The target is a BrnT family toxin, with the sequence: MWIKEILWIEKFVSKIRQKHNIAIEEVEEALNSNALFRRVKRGRVSGEDVYVAYGQTRDGRYLFIVFIYKSSNTALIISARDMTFKERKYYNAKKA

The starting design is a 63-residue minibinder: MTAKERARLINLAIAYLKMGPDEPAKFEVFKDVLEDYAEDPQVPEKQKAEIRRAIREGEKARQ

Here is the predicted structure of the unmutated complex.
């Protein structure tokens, strides 16, 4: 998946920072380094798809990121948090 | 975010909750998004009611 641009909305940035102590830079790092992308496959949806990304920051922090992937190759970030233990095992097994 | 894009995200999150949670961590992410929109003055009250119903039903299905 190619992400040309990351779009930030103040509401979501504030919540990610306050609730999970995650900086914008950490989300950007995780999306740009060995990220695994999965489309959410529940229900019938039309238009822009919701994706999840499993990625690591430069310092090794494991992030789980939820975003909308727009047709302009823009990722609109709606949520981010640390991976659970199960998610980290999944990510490490898949990235090889 | 346009009103159209917002409505699409809300409907996607609602659809996810309605299909039943197969991963608790993913359920919490979409519930959290919907809770924010239930408090958003730009969201129509009819849609806020749909959000609250979807959260309630989704939580009930988990326990």
């Amino acid at each position: 998946m190619w992400i040309k641009e990351i779009l930030w909305i103040e509401k979501f940035v504030s919540k990610i920072r306050q609730k999970h102590n995650i900086a914008i830079e950490e989300v950007e790092e995780a999306l740009n380094s060995n990220a695994l992308f999965r489309r959410v496959k529940r229900g019938r949806v039309s238009g822009e798809d919701v994706y999840v990304a499993y990625g690591q920051t430069r310092d090794g922090r494991y992030l789980f990121i939820v975003f909308i992937y727009k047709s302009s190759n823009t990722a609109l970030i709606i949520s981010a948090r640390d991976m659970t233990f199960k998610e980290r095992k999944y990510y490490n097994a898949k990235k090889a | 975010m346009t009103a159209k894009e917002r409505a699409r995200l809300i409907n996607l999150a609602i659809a996810y909750l309605k299909m039943g949670p197969d991963e608790p961590a993913k359920f919490e992410v979409f519930k959290d998004v919907l809770e924010d929109y239930a408090e958003d003055p730009q969201v129509p009250e009819k849609q806020k009611a749909e959000i609250r119903r979807a959260i309630r039903e989704g939580e009930k299905a988990r326990q």

The site combines a β-sheet surface with a neighboring helix. The target's strands present nonpolar Val40, Val50, Phe64, Val66, Ile68 and Ile78, and the helix adds Phe12. Charged target residues accompany them, including Lys11, Lys15, Lys19, Arg38 and Glu48. The binder meets this surface mainly with its first two helices. All structures here are computer models, and the effects on binding are predicted from them, not measured.

The first trial, R8G, removes a side chain in the binder's first helix that only grazes target Glu48. Predicted affinity is essentially unchanged. Glycine makes no lasting contact, which suggests that the arginine contributes little here. The starting design remains the running best.

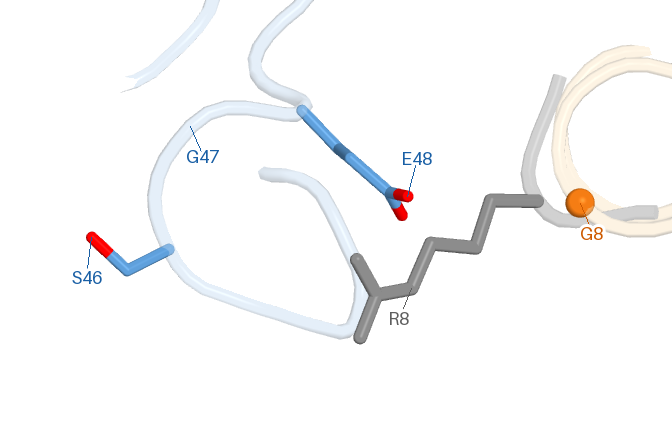
R8G is shown near target Ser46, Gly47 and Glu48, with the old side chain in gray, the new residue in orange and the target's residues in blue. The close-ups each come from a single predicted structure, whose polar contacts are dashed; only those that persist from model to model count as bonds in the text.

Y16F takes the hydroxyl off binder Tyr16, a first-helix residue resting against target Val40. The modelled interface improves greatly, and this variant becomes the running best. Phe16 keeps the contact with target Val40 and adds Arg42, while several contacts elsewhere rearrange. A hydroxyl is costly to remove from water, so a plain aromatic ring probably suits this part of the sheet better.

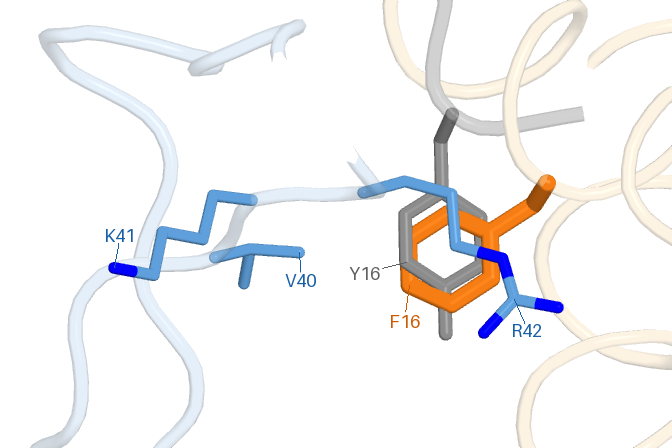
Y16F is shown with target Val40, Lys41 and Arg42.

E5R/A15L/A25L/D36E alters both contact helices. In the first, binder Glu5 lies against target Ile68, near Asp49, and pairs with Lys70, while binder Ala15 touches target Arg42 and Val45. In the second, Ala25 brushes target Arg81, Thr84 and Glu87, and Asp36 forms a salt bridge with target Lys15. The variant is far less likely to bind, by the model, and is dropped. It cannot be placed reliably on the target, so there are no new contacts to interpret. Charge reversal beside target Lys70 or crowding by the leucines could contribute, but no single mutation can be blamed.

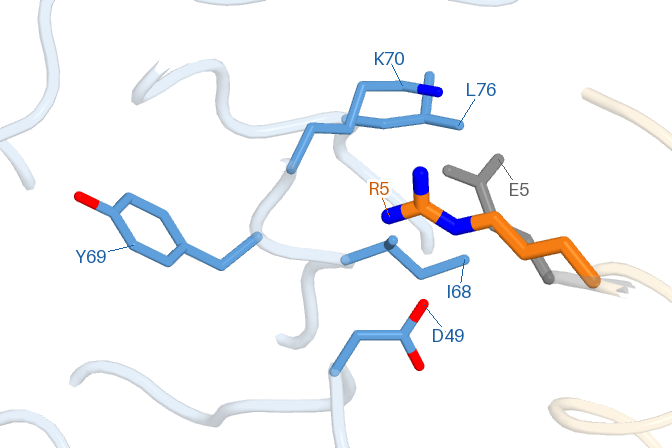
E5R, with the variant laid onto the earlier design's pose, is shown near target Asp49, Ile68 and Lys70.

V33L enlarges a valine in the binder's second helix that just reaches target Ile78. Predicted affinity falls, and valine stays. Leu33 contacts both Phe12 and Ile78 of the target, but the binder shifts. The longer side chain may gain its contacts at the expense of the overall fit.

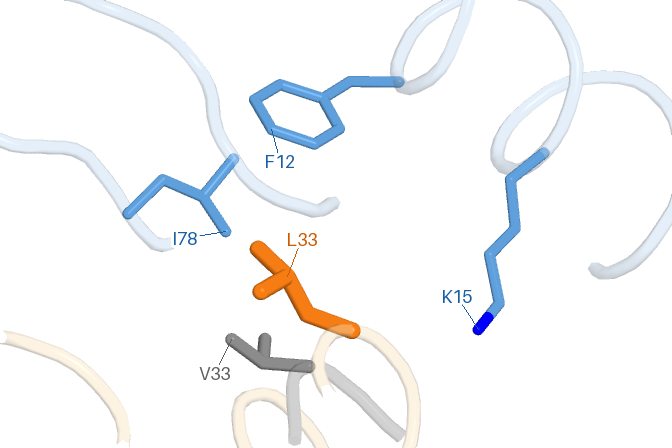
V33L is shown with target Phe12, Lys15 and Ile78.

On the same helix, K26V replaces a lysine that leans on target Phe64. The mutation is computed to be strongly favorable and joins Y16F in the running best. Val26 sits against target Val40, and the binder repositions, bringing its Met1, Leu9 and Leu12 onto target Ile9, Phe12 and Ile68, respectively. Binder Glu5 also loses its close approach to the like-charged target Asp49. A compact hydrocarbon likely fits this nonpolar patch better than a long, charged side chain.

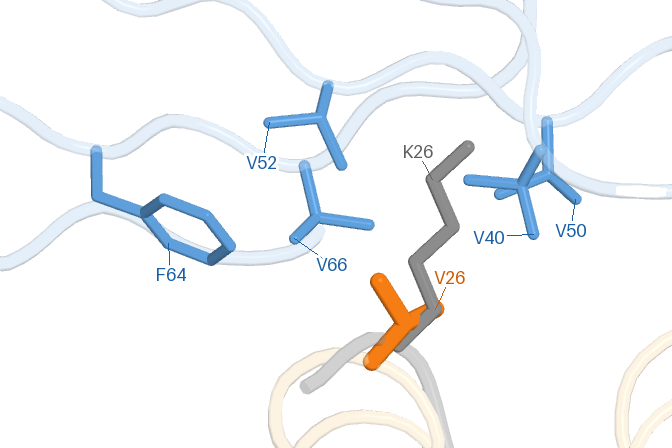
K26V, with the old binder laid onto the new pose, is shown among target Val40, Val50, Val52, Phe64 and Val66.

V33F puts an aromatic ring in place of binder Val33, which now touches target Phe12. The modelled interface deteriorates, and the mutation is not kept. Phe33 meets target Phe12 and Ile78; nearby, binder Asp32 gains a salt bridge to target Lys19, while binder Asp40 loses its bridge to target Lys11. Taken with the leucine result, this suggests that room at position 33 is limited.

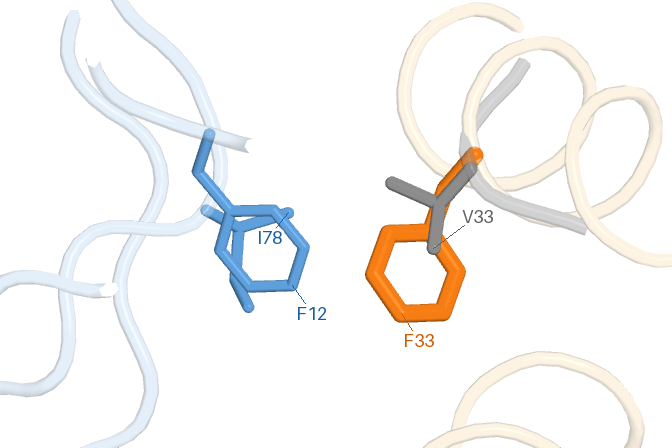
V33F is shown beside target Phe12 and Ile78.

N11M changes a first-helix asparagine that has no persistent contact with the target. By the model, the variant is about as likely to bind as the running best, which stands. Methionine finds no partner either, so this position probably lies outside the working interface.

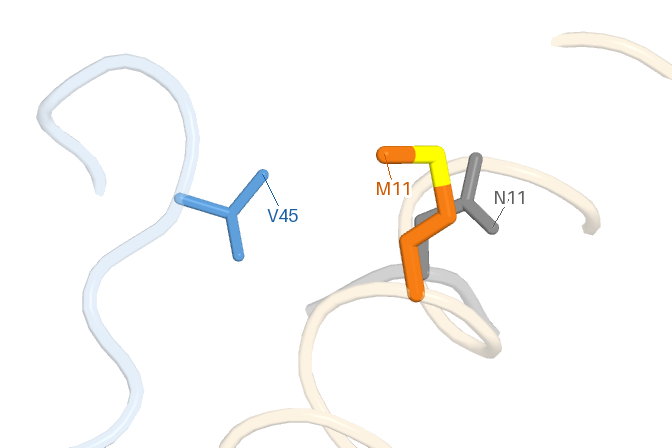
N11M is shown with target Val45.

D40E lengthens the binder loop residue that pairs with target Lys11. The mutation is computed to be neutral, and aspartate is retained. Glu40 forms the same salt bridge, presumably because the loop and the flexible lysine can accommodate an extra methylene group.

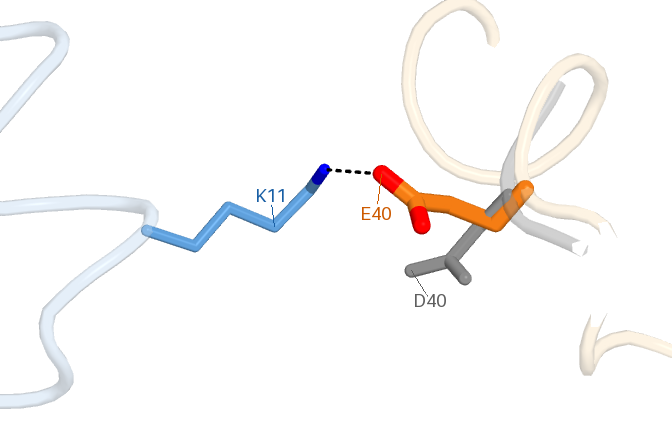
D40E is shown next to target Lys11.

The next trial is L12N/E23Q/A25Q/V26M. Binder Leu12 lies against target Val45 and Ile68, and Glu23, in the binder's loop between the contact helices, pairs with target Arg38 and touches Val40. Binder Ala25 and Val26 contact target Phe64 and Val40, respectively. Predicted affinity falls sharply, and the set is discarded. Asn12 hydrogen-bonds to the backbone of target Glu48, Gln25 hydrogen-bonds to target Glu87, and Met26 spreads over target Val40, Val52, Phe64 and Val66. Gln23 still touches target Val40 but has no salt bridge. The new contacts may not repay the lost leucine packing and charge pair, although the individual effects cannot be separated.

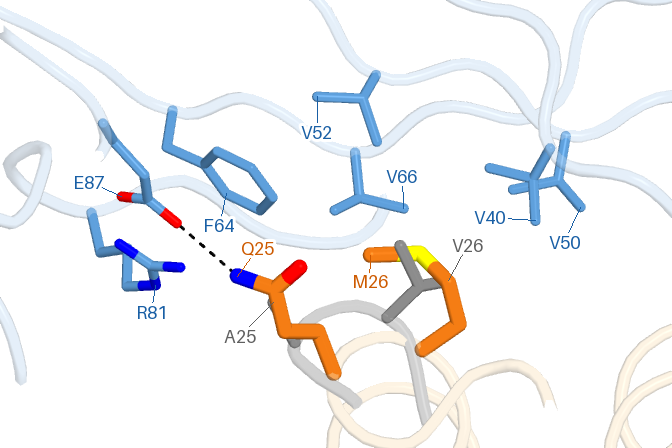
V26M and A25Q are shown with target Val40, Val52, Phe64, Val66 and Glu87.

M19E/E23Q/F30I/D36Y also mixes changes in packing and charge. Binder Met19, in the first helix, touches target Arg42 and Gly43, and Phe30, in the second, rests on target Val50. Binder Glu23 and Asp36 pair with target Arg38 and Lys15. The combination is computed to be highly unfavorable and is set aside. No dependable bound arrangement emerges. Removing two salt-bridging acids along with an aromatic ring is a plausible cause, but remains an inference.

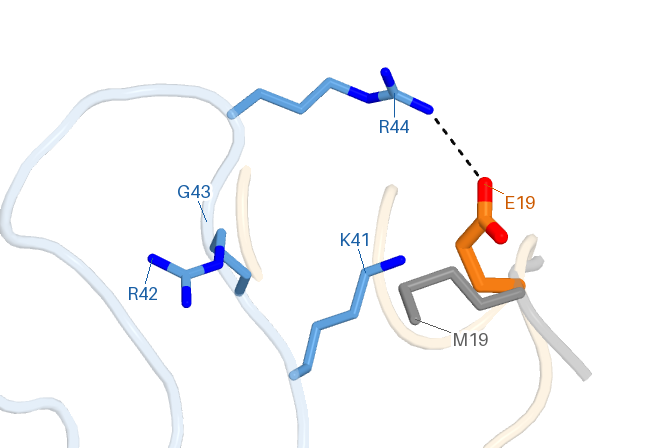
M19E is shown alongside target Lys41, Arg42, Gly43 and Arg44.

V29N introduces an amide where the binder's second helix meets target Val66 and Ser79. The modelled interface deteriorates markedly, so valine remains. Asn29 hydrogen-bonds to target Ser79 but no longer packs against Val66. That bond apparently cannot make up for dehydrating the amide and giving up nonpolar contact.

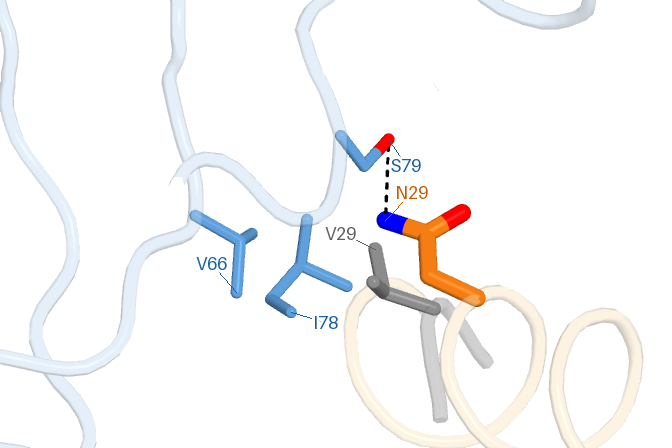
V29N is shown with target Val66, Ile78 and Ser79.

G20L adds a side chain late in the binder's first helix, where glycine makes no regular contact with the target. Predicted affinity rises, and the mutation enters the running best. Leu20 reaches target Val40, while binder Ala15 and Phe16 gain contacts with target Val45 and Gly43. Leucine probably extends the nonpolar interface, and it may also steady the helix.

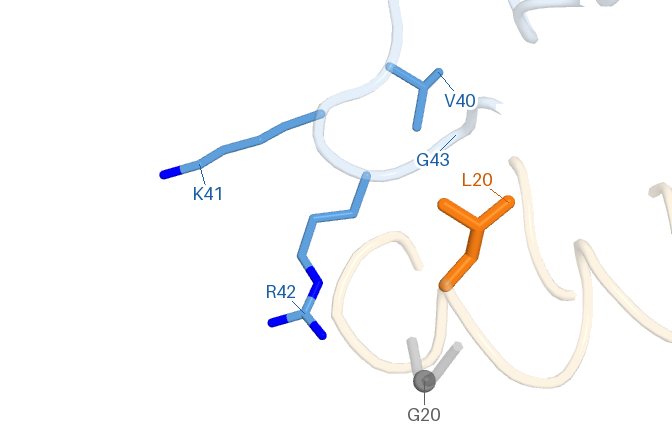
G20L, with the old binder laid onto the new pose, is shown near target Val40, Lys41, Arg42 and Gly43.

In A13L/A15E/V33T/G58A, two of the original binder residues touch the target: Ala15 at target Val45, and Val33 at target Phe12. Ala13 in the binder's first helix and Gly58 in its third have no stable target contacts. This variant is more likely to bind, by the model, and all four mutations are carried forward. Thr33 contacts target Phe12 and Ile78, Leu13 skims target Ile78, Glu15 just reaches target Arg44, and Ala58 stays out of contact. Binder Phe16 trades target Arg44 and Val45 for Lys41 and Asp49, and binder Met19 gains a backbone hydrogen bond with target Lys41. Threonine's valine-like size may suit position 33, and alanine may stabilize the third helix, but the gain can be assigned only to the group.

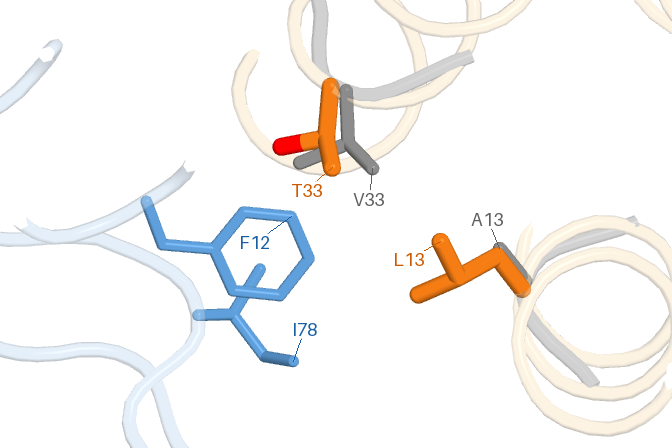
V33T and A13L are shown with target Phe12 and Ile78.

L9Q replaces the first-helix leucine that lies against target Phe12. The mutation is computed to be unfavorable, and leucine is kept. Gln9 still touches target Phe12 and adds Ile9, so the contacts alone do not explain the result. The cost of placing a polar amide between nonpolar side chains is a likely reason.

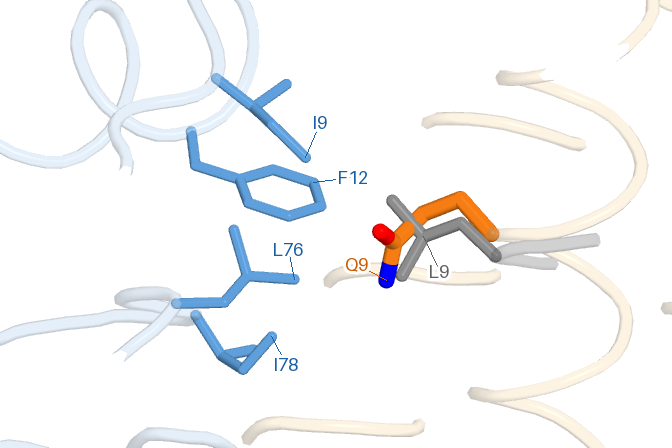
L9Q is shown among target Ile9, Phe12, Leu76 and Ile78.

V29I adds one carbon to binder Val29, the partner of target Val66 and Ser79. Predicted affinity holds about level, leaving the running best as it is. Ile29 keeps target Val66 and exchanges Ser79 for Phe64. Compared with asparagine, this suggests that nonpolar character matters more here than a small difference in size.

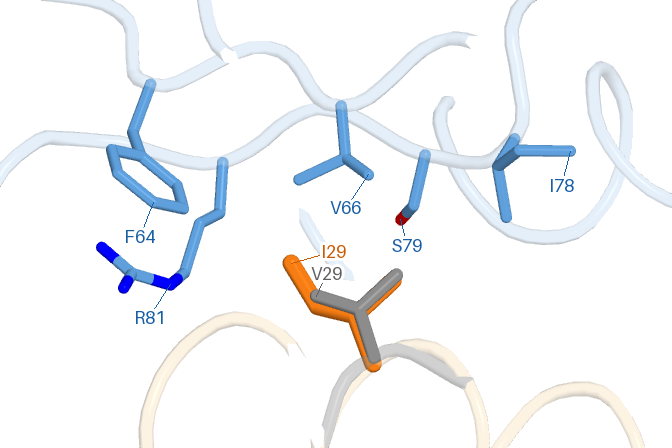
V29I is shown with target Phe64, Val66, Ile78 and Ser79.

L9H/E23R/V26I/D32N spans the interface. Binder Leu9 contacts target Phe12, binder Glu23 and Val26 both touch target Val40, and the glutamate also pairs with target Arg38. Binder Asp32 has a backbone hydrogen bond with target Lys15 and a salt bridge to Lys19. By the model, the variant is much less likely to bind, and it is not adopted. His9 touches target Ile9 instead of Phe12, Arg23 keeps only target Val40, and Asn32 scarcely reaches target Lys15. Ile26 broadens its packing to include target Phe64 and Val66. The lost salt bridges and leucine contact could account for the decline, though their shares are unknown.

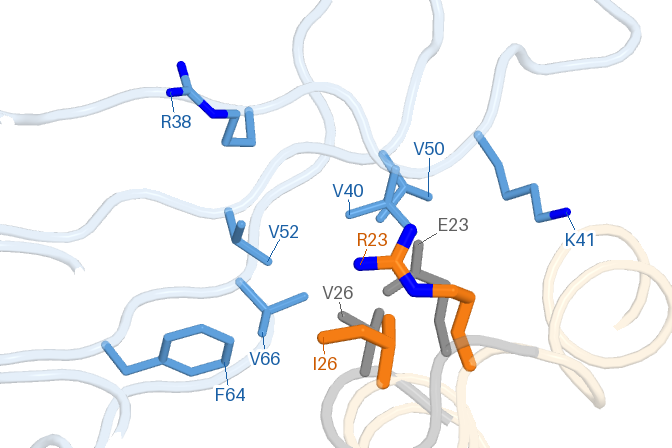
V26I and E23R are shown with target Arg38, Val40, Phe64 and Val66.

R8I revisits binder Arg8, which now pairs with target Glu48 but also lies near the positive target Lys70. The modelled interface is neither appreciably better nor worse, and arginine stays. Ile8 has no consistent target contact. Attraction and repulsion may roughly cancel for the arginine, and the glycine result likewise points to a dispensable side chain.

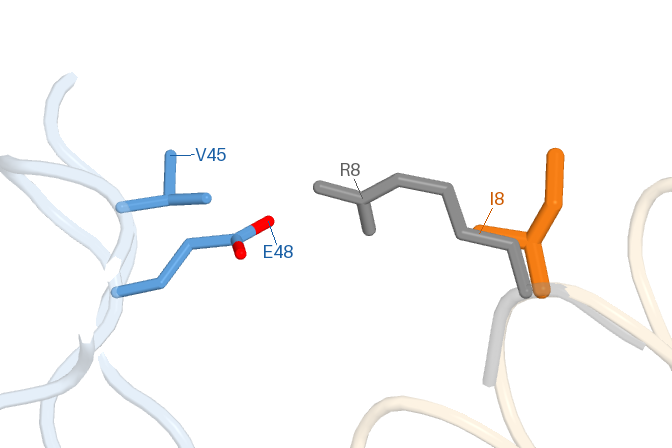
R8I is shown near target Val45 and Glu48.

F16Y returns the hydroxyl to binder Phe16, now surrounded by target Lys41, Gly43, Asp49, Val50 and Ile68. Predicted affinity falls steeply, and phenylalanine is retained. Tyr16 hydrogen-bonds to the backbone of target Glu48 but loses Lys41 and Asp49, while binder Leu12 and Thr33 lose their packing against target Ile68 and Ile78. In agreement with Y16F, the hydroxyl seems to cost more in burial and fit than its hydrogen bond returns.

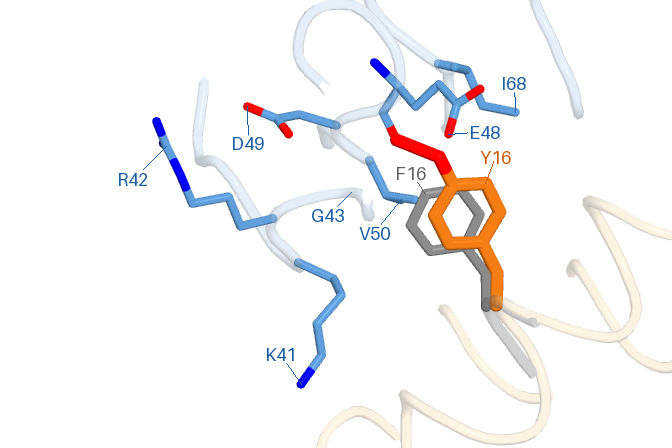
F16Y is shown among target Lys41, Gly43, Glu48, Asp49, Val50 and Ile68.

The best design overall carries A13L/A15E/Y16F/G20L/K26V/V33T/G58A. Its interface is modelled with confidence, and its predicted affinity is far above that of the start.

Its sequence is: MTAKERARLINLLIEFLKMLPDEPAVFEVFKDTLEDYAEDPQVPEKQKAEIRRAIREAEKARQ

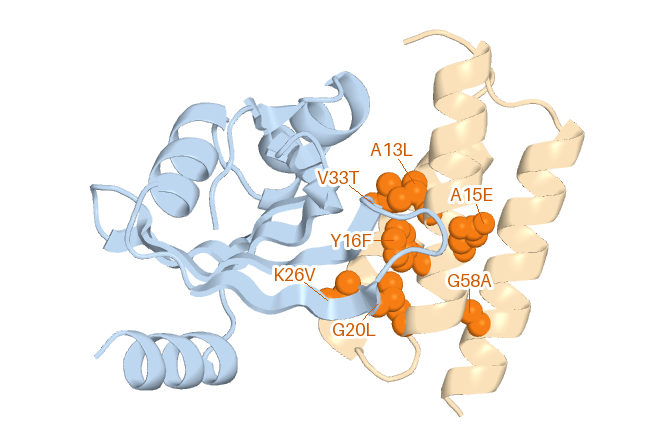
The whole final complex is shown with the target in pale blue, the binder in pale orange and the side chains that differ from the start as orange spheres.

Against this target, the predictions favor a binder that covers the sheet with well-fitted nonpolar side chains. The clearest preferences are phenylalanine over tyrosine at binder position 16, valine over lysine at 26, and valine or isoleucine at 29. Leucine is favored at 20, near target Val40 and Lys41, and at 9, against target Phe12. Binder position 33 appears to need a compact residue such as valine or threonine, whereas 8 and 11 tolerate the substitutions tried.

Binder Leu12, Phe30 and Tyr37 add further packing, and binder Glu23, Asp32, Asp36 and Asp40 pair with target Arg38, Lys19, Lys15 and Lys11, respectively. These contacts seem worth preserving, though no trial removes any of these side chains alone, and glutamate serves about equally at 40. The predictions argue against larger side chains at binder position 33 and against polar groups at 9, 16 and 29, even when they bring an extra contact or a hydrogen bond.